Scientist: The target is a ribbon-helix-helix domain protein from Ruminococcus, the antitoxin component of a toxin-antitoxin system.

The target sequence is MKKFTAYDIEWDVEIDEVYEIFSKMTAHNAAEVLTISEKEYSAMGINEKHELIRDRIHHNRISASDIADLPETVEIPAEFGIVSEKDNMEDVTDWLSDKYGYCINGYKVKEM

The starting minibinder is MSLAEEIRFRIEYLKRRAEYFQRAAEYYLERMLRRAARGEPGDAPKIEAYRQMYLFNRAEAIRYQKEVERWERILAELEQ

The predicted pose of the binder on its target:
Amino acid sequence: MKKFTAYDIEWDVEIDEVYEIFSKMTAHNAAEVLTISEKEYSAMGINEKHELIRDRIHHNRISASDIADLPETVEIPAEFGIVSEKDNMEDVTDWLSDKYGYCINGYKVKEM
Amino acid sequence: MSLAEEIRFRIEYLKRRAEYFQRAAEYYLERMLRRAARGEPGDAPKIEAYRQMYLFNRAEAIRYQKEVERWERILAELEQ
């Protein structure tokens, strides 16, 4: 049985959710993720922190999806009966969105 | 941050929330329509679930947009 993977999954993650996740981190962990000293991070006001987060996402230093703990690659269950990358993927899309709780802007499919 | 700046910050947050729920509403509407176009008899429960998701997200988008309008009026009165 051929196996297929959904990859480069683009999740619609709201930037305010990313801000909230950072707000729950320790200053130490947030500073490490953002590649900045803990001292500099702790001295920032909330607007400055939000600007830093957006900057790191914009320059691809971090990913909103990664911060939200969402996969970029998922094996497609054999139960969907996919036999070609060109098959209709509507059931797969619905399954992914239902499983993780996010809207999906797109993804690619490849044979494993 | 001044009171006016706090209100502007809140307005921008509310606008982003409204926009997010509008995108989600459009997403579930599209999912519903694609399933309906497929015409498979077993899809009725999923179509209905997507319709409910669409309605919920649309209502949230409207609710946040009304909050935006309310705070814009408050800001306008503050700056008179």

All structures and outcomes here are computed rather than measured, with each substitution judged by how a prediction rates the interface.

What happens with glutamate in place of the binder's Arg35?

Colleague: The predicted effect is strongly negative. Arg35, on helix 1, forms salt bridges with the target's Asp91 and Asp94, whereas the variant cannot be placed reliably on the target. Those aspartates probably repel glutamate. The starting design remains the template for further substitutions.

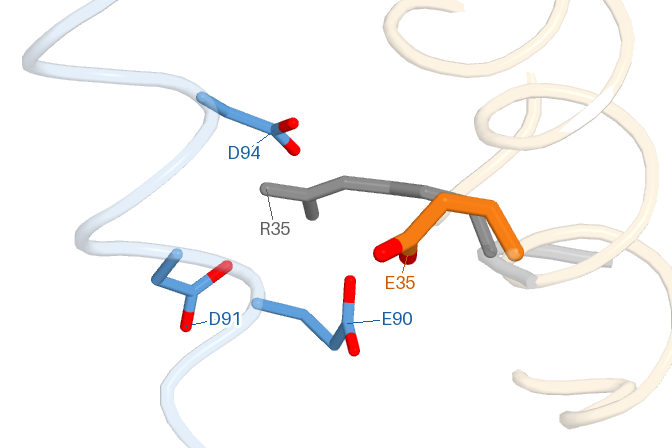
Glutamate in place of Arg35, overlaid on the template's pose near target Glu90, Asp91 and Asp94, with the old side chain gray, the new one orange and target residues blue. Dashes in these pictures mark polar contacts in a single prediction; the text follows the consensus of the predictions, so the two can differ.

Scientist: What about tyrosine in place of Phe9, with valine in place of Arg23?

Colleague: That variant is far inferior by the score. In the template, these helix 1 residues rest against target Asn47 and pair with target Asp12, respectively. With both changed, the binding position is uncertain. Valine cannot make a salt bridge, but either substitution could be responsible.

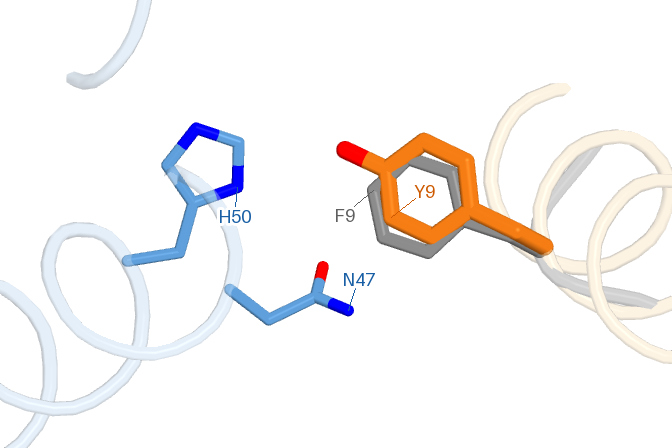
Tyrosine in place of Phe9, overlaid on the template's pose beside target Asn47 and His50.

Scientist: And leucine in place of Tyr27, with lysine in place of Arg35?

Colleague: The pair is predicted to destabilize the complex greatly. Tyr27, on helix 1, hydrogen-bonds to target Ser97 and lies against Ser97, Cys103 and Ile104. Leucine lacks its ring and hydroxyl, while lysine keeps arginine's charge with a different shape. No dependable arrangement emerges, and this variant cannot separate the effects.

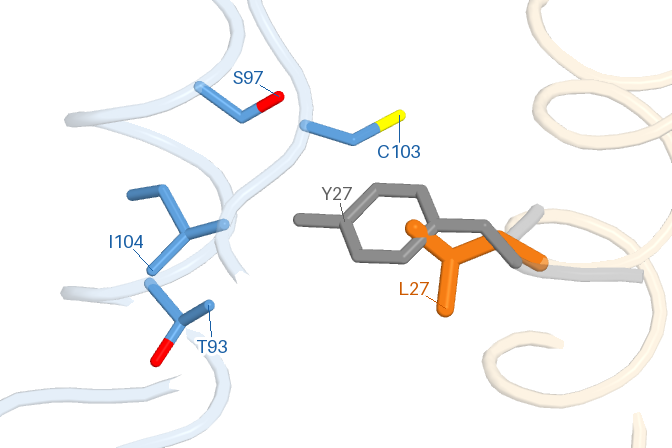
Leucine in place of Tyr27, with target Thr93, Ser97, Cys103 and Ile104.

Scientist: Suppose leucine in place of Tyr27 comes with asparagine in place of Phe9.

Colleague: The modelled interface deteriorates sharply. The binder gives up the rings that meet target Asn47 and the patch around Cys103, and its placement becomes too doubtful to describe new contacts.

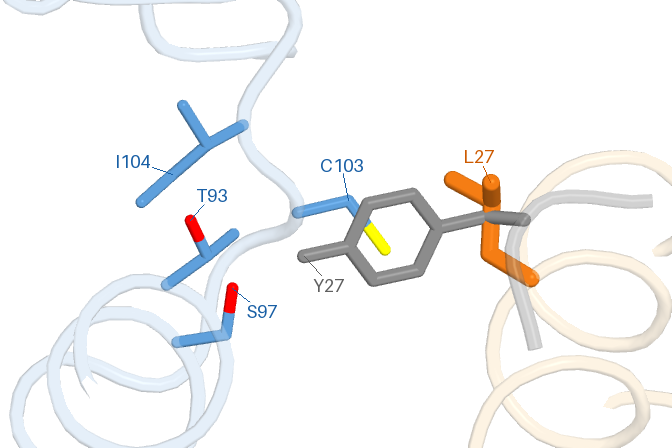
Leucine in place of Tyr27, near target Ser97, Cys103 and Ile104.

Scientist: How about phenylalanine in place of Tyr27 and leucine in place of Tyr28?

Colleague: Together they are predicted to diminish binding severely. Phenylalanine keeps the ring but lacks the hydroxyl for bonding to target Ser97, and leucine replaces a neighbouring ring that touches target Cys103. Either loss might explain why no convincing complex appears.

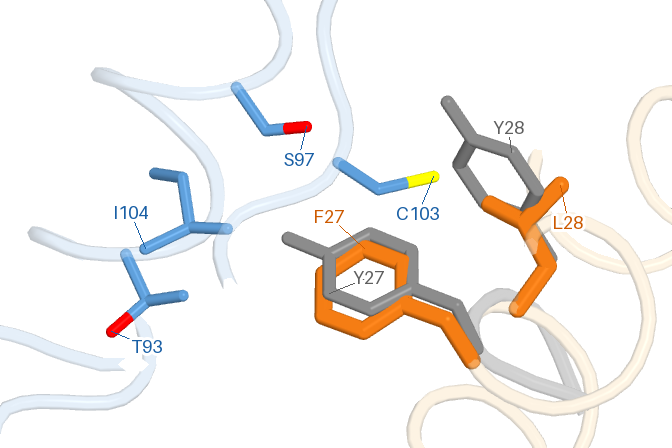
Phenylalanine in place of Tyr27 and leucine in place of Tyr28, overlaid on the template's pose near target Ser97, Cys103 and Ile104.

Scientist: What comes of isoleucine in place of Met1, plus histidine in place of Tyr20?

Colleague: By the score, this is far inferior to the template. Met1, in the binder's terminal loop, only grazes target Asn47, and isoleucine makes no lasting contact. Tyr20, on helix 1, lies against target Glu14; histidine does too and adds a hydrogen bond to it. The contacts don't explain the decline.

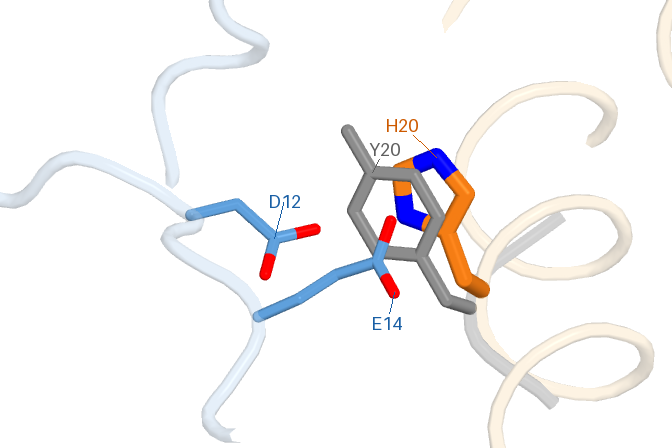
Histidine in place of Tyr20, with target Asp12 and Glu14.

Scientist: What does lysine in place of Arg17 do?

Colleague: It is predicted to boost binding. Arg17, on helix 1, both leans on target Glu14 and forms a salt bridge with it. Lysine keeps the salt bridge, so positive charge still meets an acidic partner, though the contacts give no clear reason for the gain. This variant becomes the template, carrying Lys17 forward.

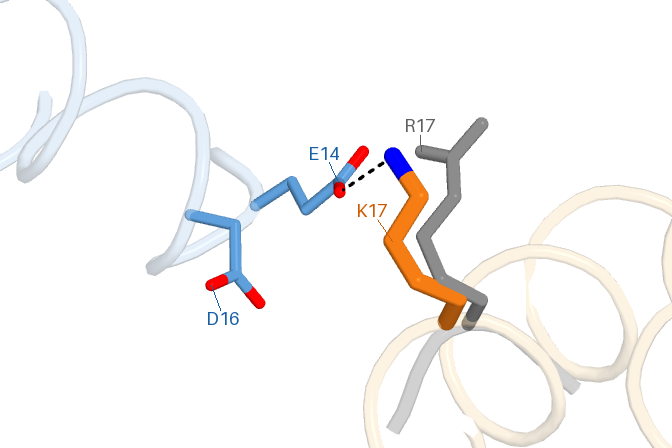
Lysine in place of Arg17, with target Glu14 and Asp16.

Scientist: On that template, how does glutamate in place of Tyr27 fare?

Colleague: It has a large negative predicted effect. Here Tyr27 keeps its earlier contacts and also hydrogen-bonds to the backbone of target Ile104. With glutamate, the binder finds no reliable position, plausibly because it loses aromatic packing and brings negative charge to an acidic surface.

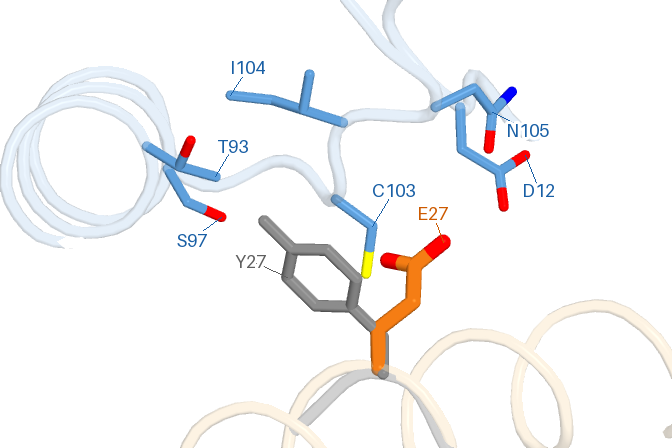
Glutamate in place of Tyr27, overlaid on the template's pose near target Asp12, Ser97, Cys103 and Ile104.

Scientist: And histidine in place of Tyr20 by itself?

Colleague: The modelled interface deteriorates greatly. Histidine again keeps the packing against target Glu14 and adds a hydrogen bond, and this time the loss is its alone. Perhaps tyrosine's larger ring covers the surface better. An added hydrogen bond need not help, since polar groups must give up water to form one.

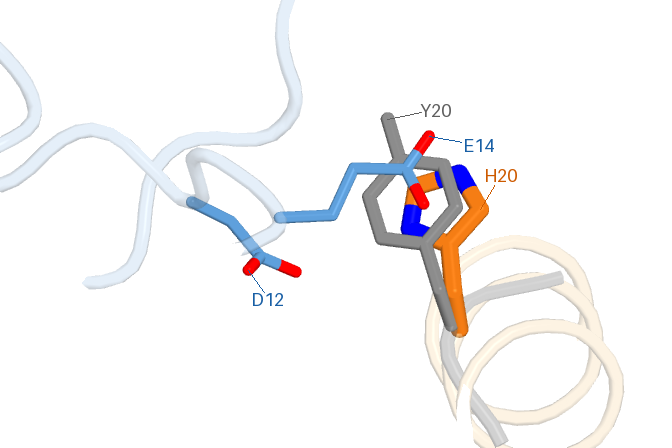
Histidine in place of Tyr20, beside target Asp12 and Glu14.

Scientist: What happens with alanine in place of Arg38?

Colleague: That is predicted to destabilize the complex. Arg38, late in helix 1, makes a salt bridge with target Asp91. Alanine is short and uncharged and holds no contact with the target, so the missing charge pair is the likely cost.

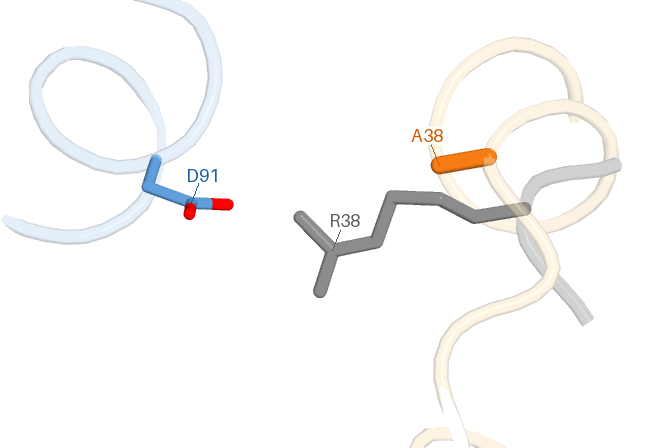
Alanine in place of Arg38, with target Asp91.

Scientist: Consider glutamine in place of Arg23 together with arginine in place of Tyr27.

Colleague: The variant is far inferior by the score. It removes the charge that pairs with target Asp12 and the ring that sits against Ser97, Cys103 and Ile104, and no trustworthy placement remains. The share due to each substitution is unknown.

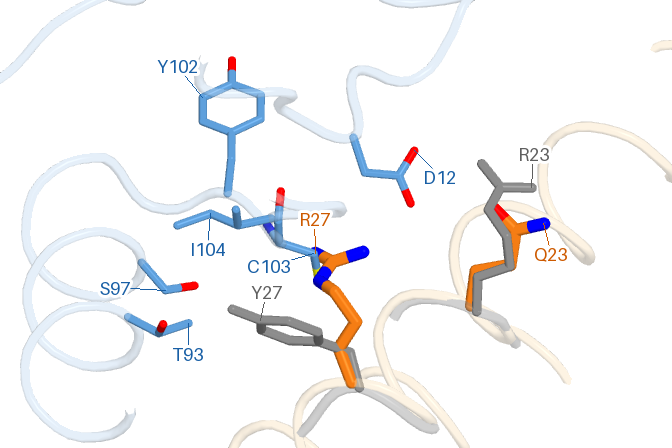
Arginine in place of Tyr27 and glutamine in place of Arg23, overlaid on the template's pose near target Asp12, Ser97, Cys103 and Ile104.

Scientist: What about phenylalanine in place of Arg34, with histidine in place of Arg63?

Colleague: The predicted effect is strongly negative. Arg34, on helix 1, lies along target Glu90 and forms a salt bridge with it; phenylalanine retains only the packing. The binder also shifts on the target. Its position 63, on helix 2, has no persistent target contact before or after, which makes the lost salt bridge a plausible cause, though an indirect effect of His63 remains possible.

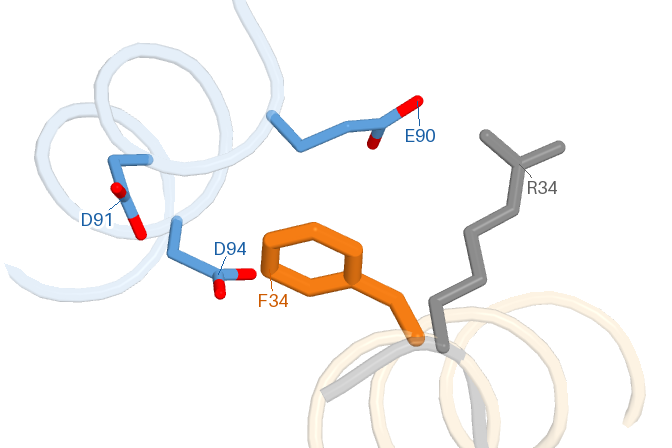
Phenylalanine in place of Arg34, with target Glu90, Asp91 and Asp94.

Scientist: And tyrosine in place of Arg38?

Colleague: It is predicted to diminish binding. The salt bridge to target Asp91 gives way to packing against target Glu90. Meanwhile binder Arg34 stops packing against Glu90, and binder Lys46 picks up a salt bridge with Asp91. The rearrangement apparently fails to make up for the arginine.

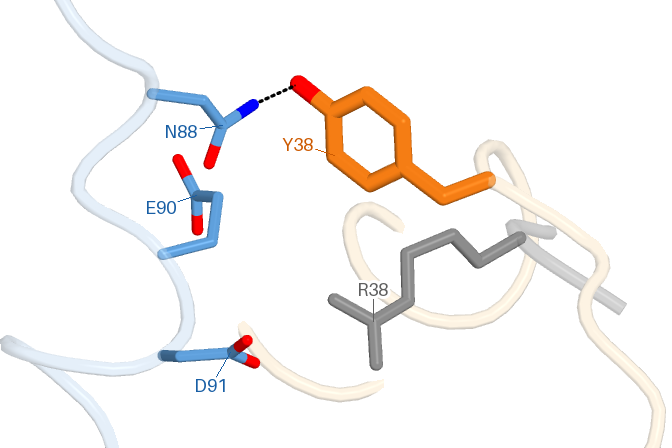
Tyrosine in place of Arg38, with target Asn88, Glu90 and Asp91.

Scientist: How about glutamine in place of Ala37 and isoleucine in place of Met53?

Colleague: The modelled interface improves. Neither position, on helices 1 and 2 respectively, touches the target consistently before or after. Elsewhere, binder Tyr50 gains packing against target Asp98 and loses its hydrogen bond to Asp94. The helices may settle a little differently, but that is an inference, and neither substitution can be credited alone. Both join Lys17 in the template.

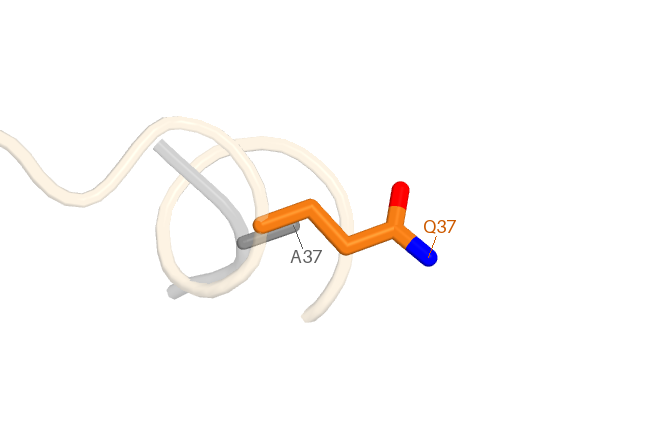
Glutamine in place of Ala37, with no target residue near enough to be drawn.

Scientist: What follows from arginine in place of Tyr13, with leucine in place of Tyr28?

Colleague: They are predicted to destabilize the complex substantially. Tyr13, on helix 1, rests against target Asp16, which arginine only brushes, and leucine loses Tyr28's contact with target Cys103. Binder Lys17 and Tyr27 also lose packing against target Glu14 and Ile104, respectively. New contacts, such as binder Arg16 against target Ile15, seem not to compensate. One or both of the replaced rings probably help seat the helix.

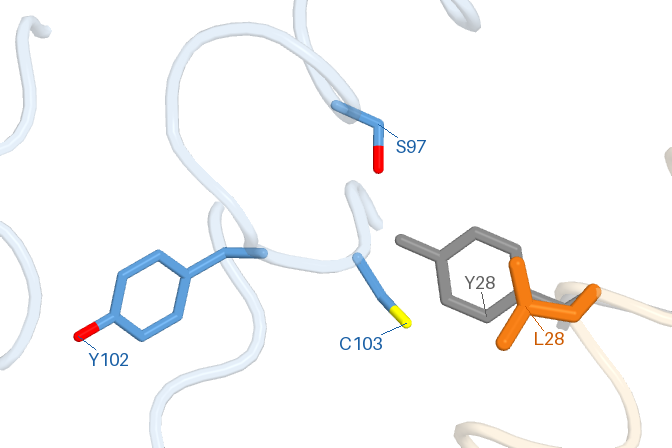
Leucine in place of Tyr28, with target Ser97, Tyr102 and Cys103.

Scientist: And leucine in place of Tyr27 alone?

Colleague: The modelled interface deteriorates severely. Tyrosine's fit against target Ser97, Cys103 and Ile104 gives way to an uncertain placement of the whole binder. This substitution could therefore account for both earlier variants containing it, although that doesn't clear its partners. Hydrophobicity alone seems insufficient here.

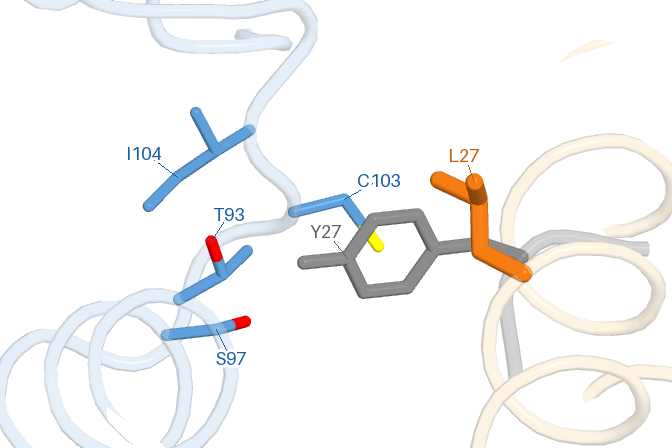
Leucine in place of Tyr27, beside target Thr93, Ser97, Cys103 and Ile104.

Scientist: What does asparagine in place of Arg38 give?

Colleague: A variant that is inferior by the score. The salt bridge with target Asp91 disappears, and asparagine makes no regular contact. Binder Lys46 loses its salt bridge to target Asp98, while binder Tyr50 trades packing there for a hydrogen bond to target Asp94. Small, aromatic and polar replacements for Arg38 all fall short, suggesting that its charge and reach matter.

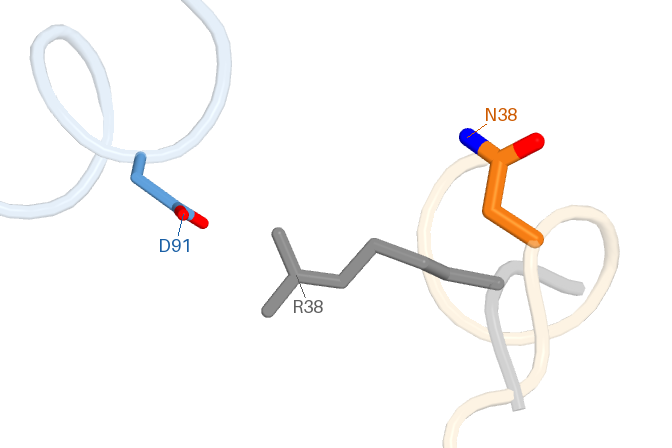
Asparagine in place of Arg38, with target Asp91.

Scientist: How does histidine in place of Tyr50 compare?

Colleague: The predicted effect is about neutral. Tyr50, on helix 2, sits against target Asp94 and Asp98 and hydrogen-bonds to Asp98. Histidine preserves that bond and the packing against Asp94, which may be enough. The template keeps tyrosine.

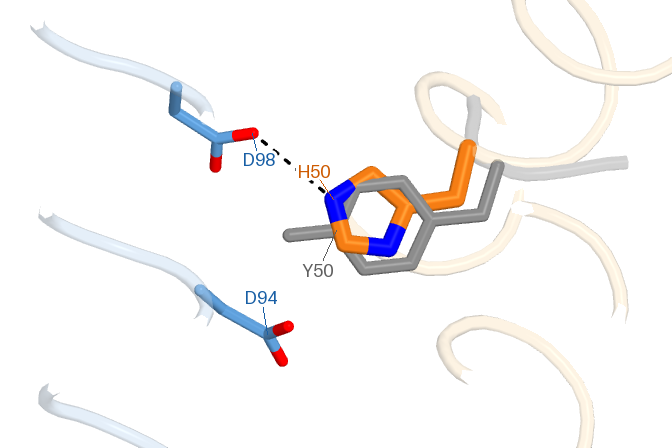
Histidine in place of Tyr50, with target Asp94 and Asp98.

Scientist: What about alanine in place of Arg34?

Colleague: Binding is predicted to diminish. Arginine offers target Glu90 both packing and a salt bridge, while alanine scarcely reaches it. Elsewhere, binder Arg16 comes near the like-charged target Arg54, and binder Tyr50 again swaps packing against Asp98 for a hydrogen bond to Asp94. As in the variant with phenylalanine here, losing the charge pair probably contributes.

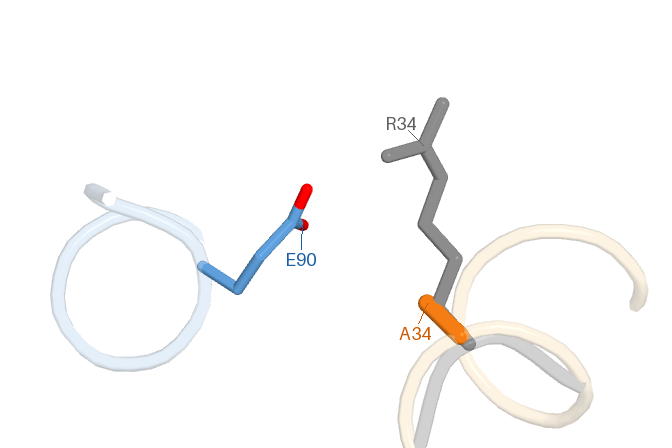
Alanine in place of Arg34, with target Glu90.

Scientist: Which design is best overall?

Colleague: The template with lysine in place of Arg17, glutamine in place of Ala37 and isoleucine in place of Met53. It is far superior to the start by the score, and its interface is predicted with confidence.

Its sequence is MSLAEEIRFRIEYLKRKAEYFQRAAEYYLERMLRRAQRGEPGDAPKIEAYRQIYLFNRAEAIRYQKEVERWERILAELEQ

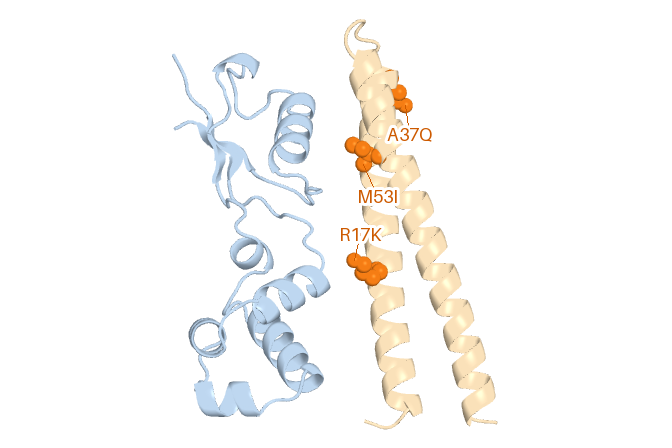
The whole final complex, with the target pale blue, the binder pale orange and side chains that differ from the start as orange spheres.

Scientist: So what does this target want from a binder?

Colleague: The predictions favor a helix that lines up positive side chains with the target's acidic ones. Binder Arg31, Arg34, Arg35 and Arg38 meet the target's cluster of Glu90, Asp91 and Asp94. Binder Arg16, Lys17 and Arg23 pair with target Asp16, Glu14 and Asp12, respectively, and Lys46 reaches target Asp98 from helix 2. Single substitutions support arginine at binder positions 34, 35 and 38, and lysine over arginine at 17.

Among those charges, the predictions favor tyrosines, most clearly binder Tyr27 against target Ser97, Cys103 and Ile104, and binder Tyr20 against target Glu14. The binder's Phe9, Tyr13 and Tyr28 also look worth keeping, though that evidence comes only from paired substitutions. Its position 50 accepts tyrosine or histidine, and changes outside the contact surface can help, as Gln37 and Ile53 do together.

They disfavor neutralizing or reversing the charges facing the acidic cluster, putting leucine or glutamate at binder position 27, and exchanging Tyr20 for histidine, even though that adds a hydrogen bond.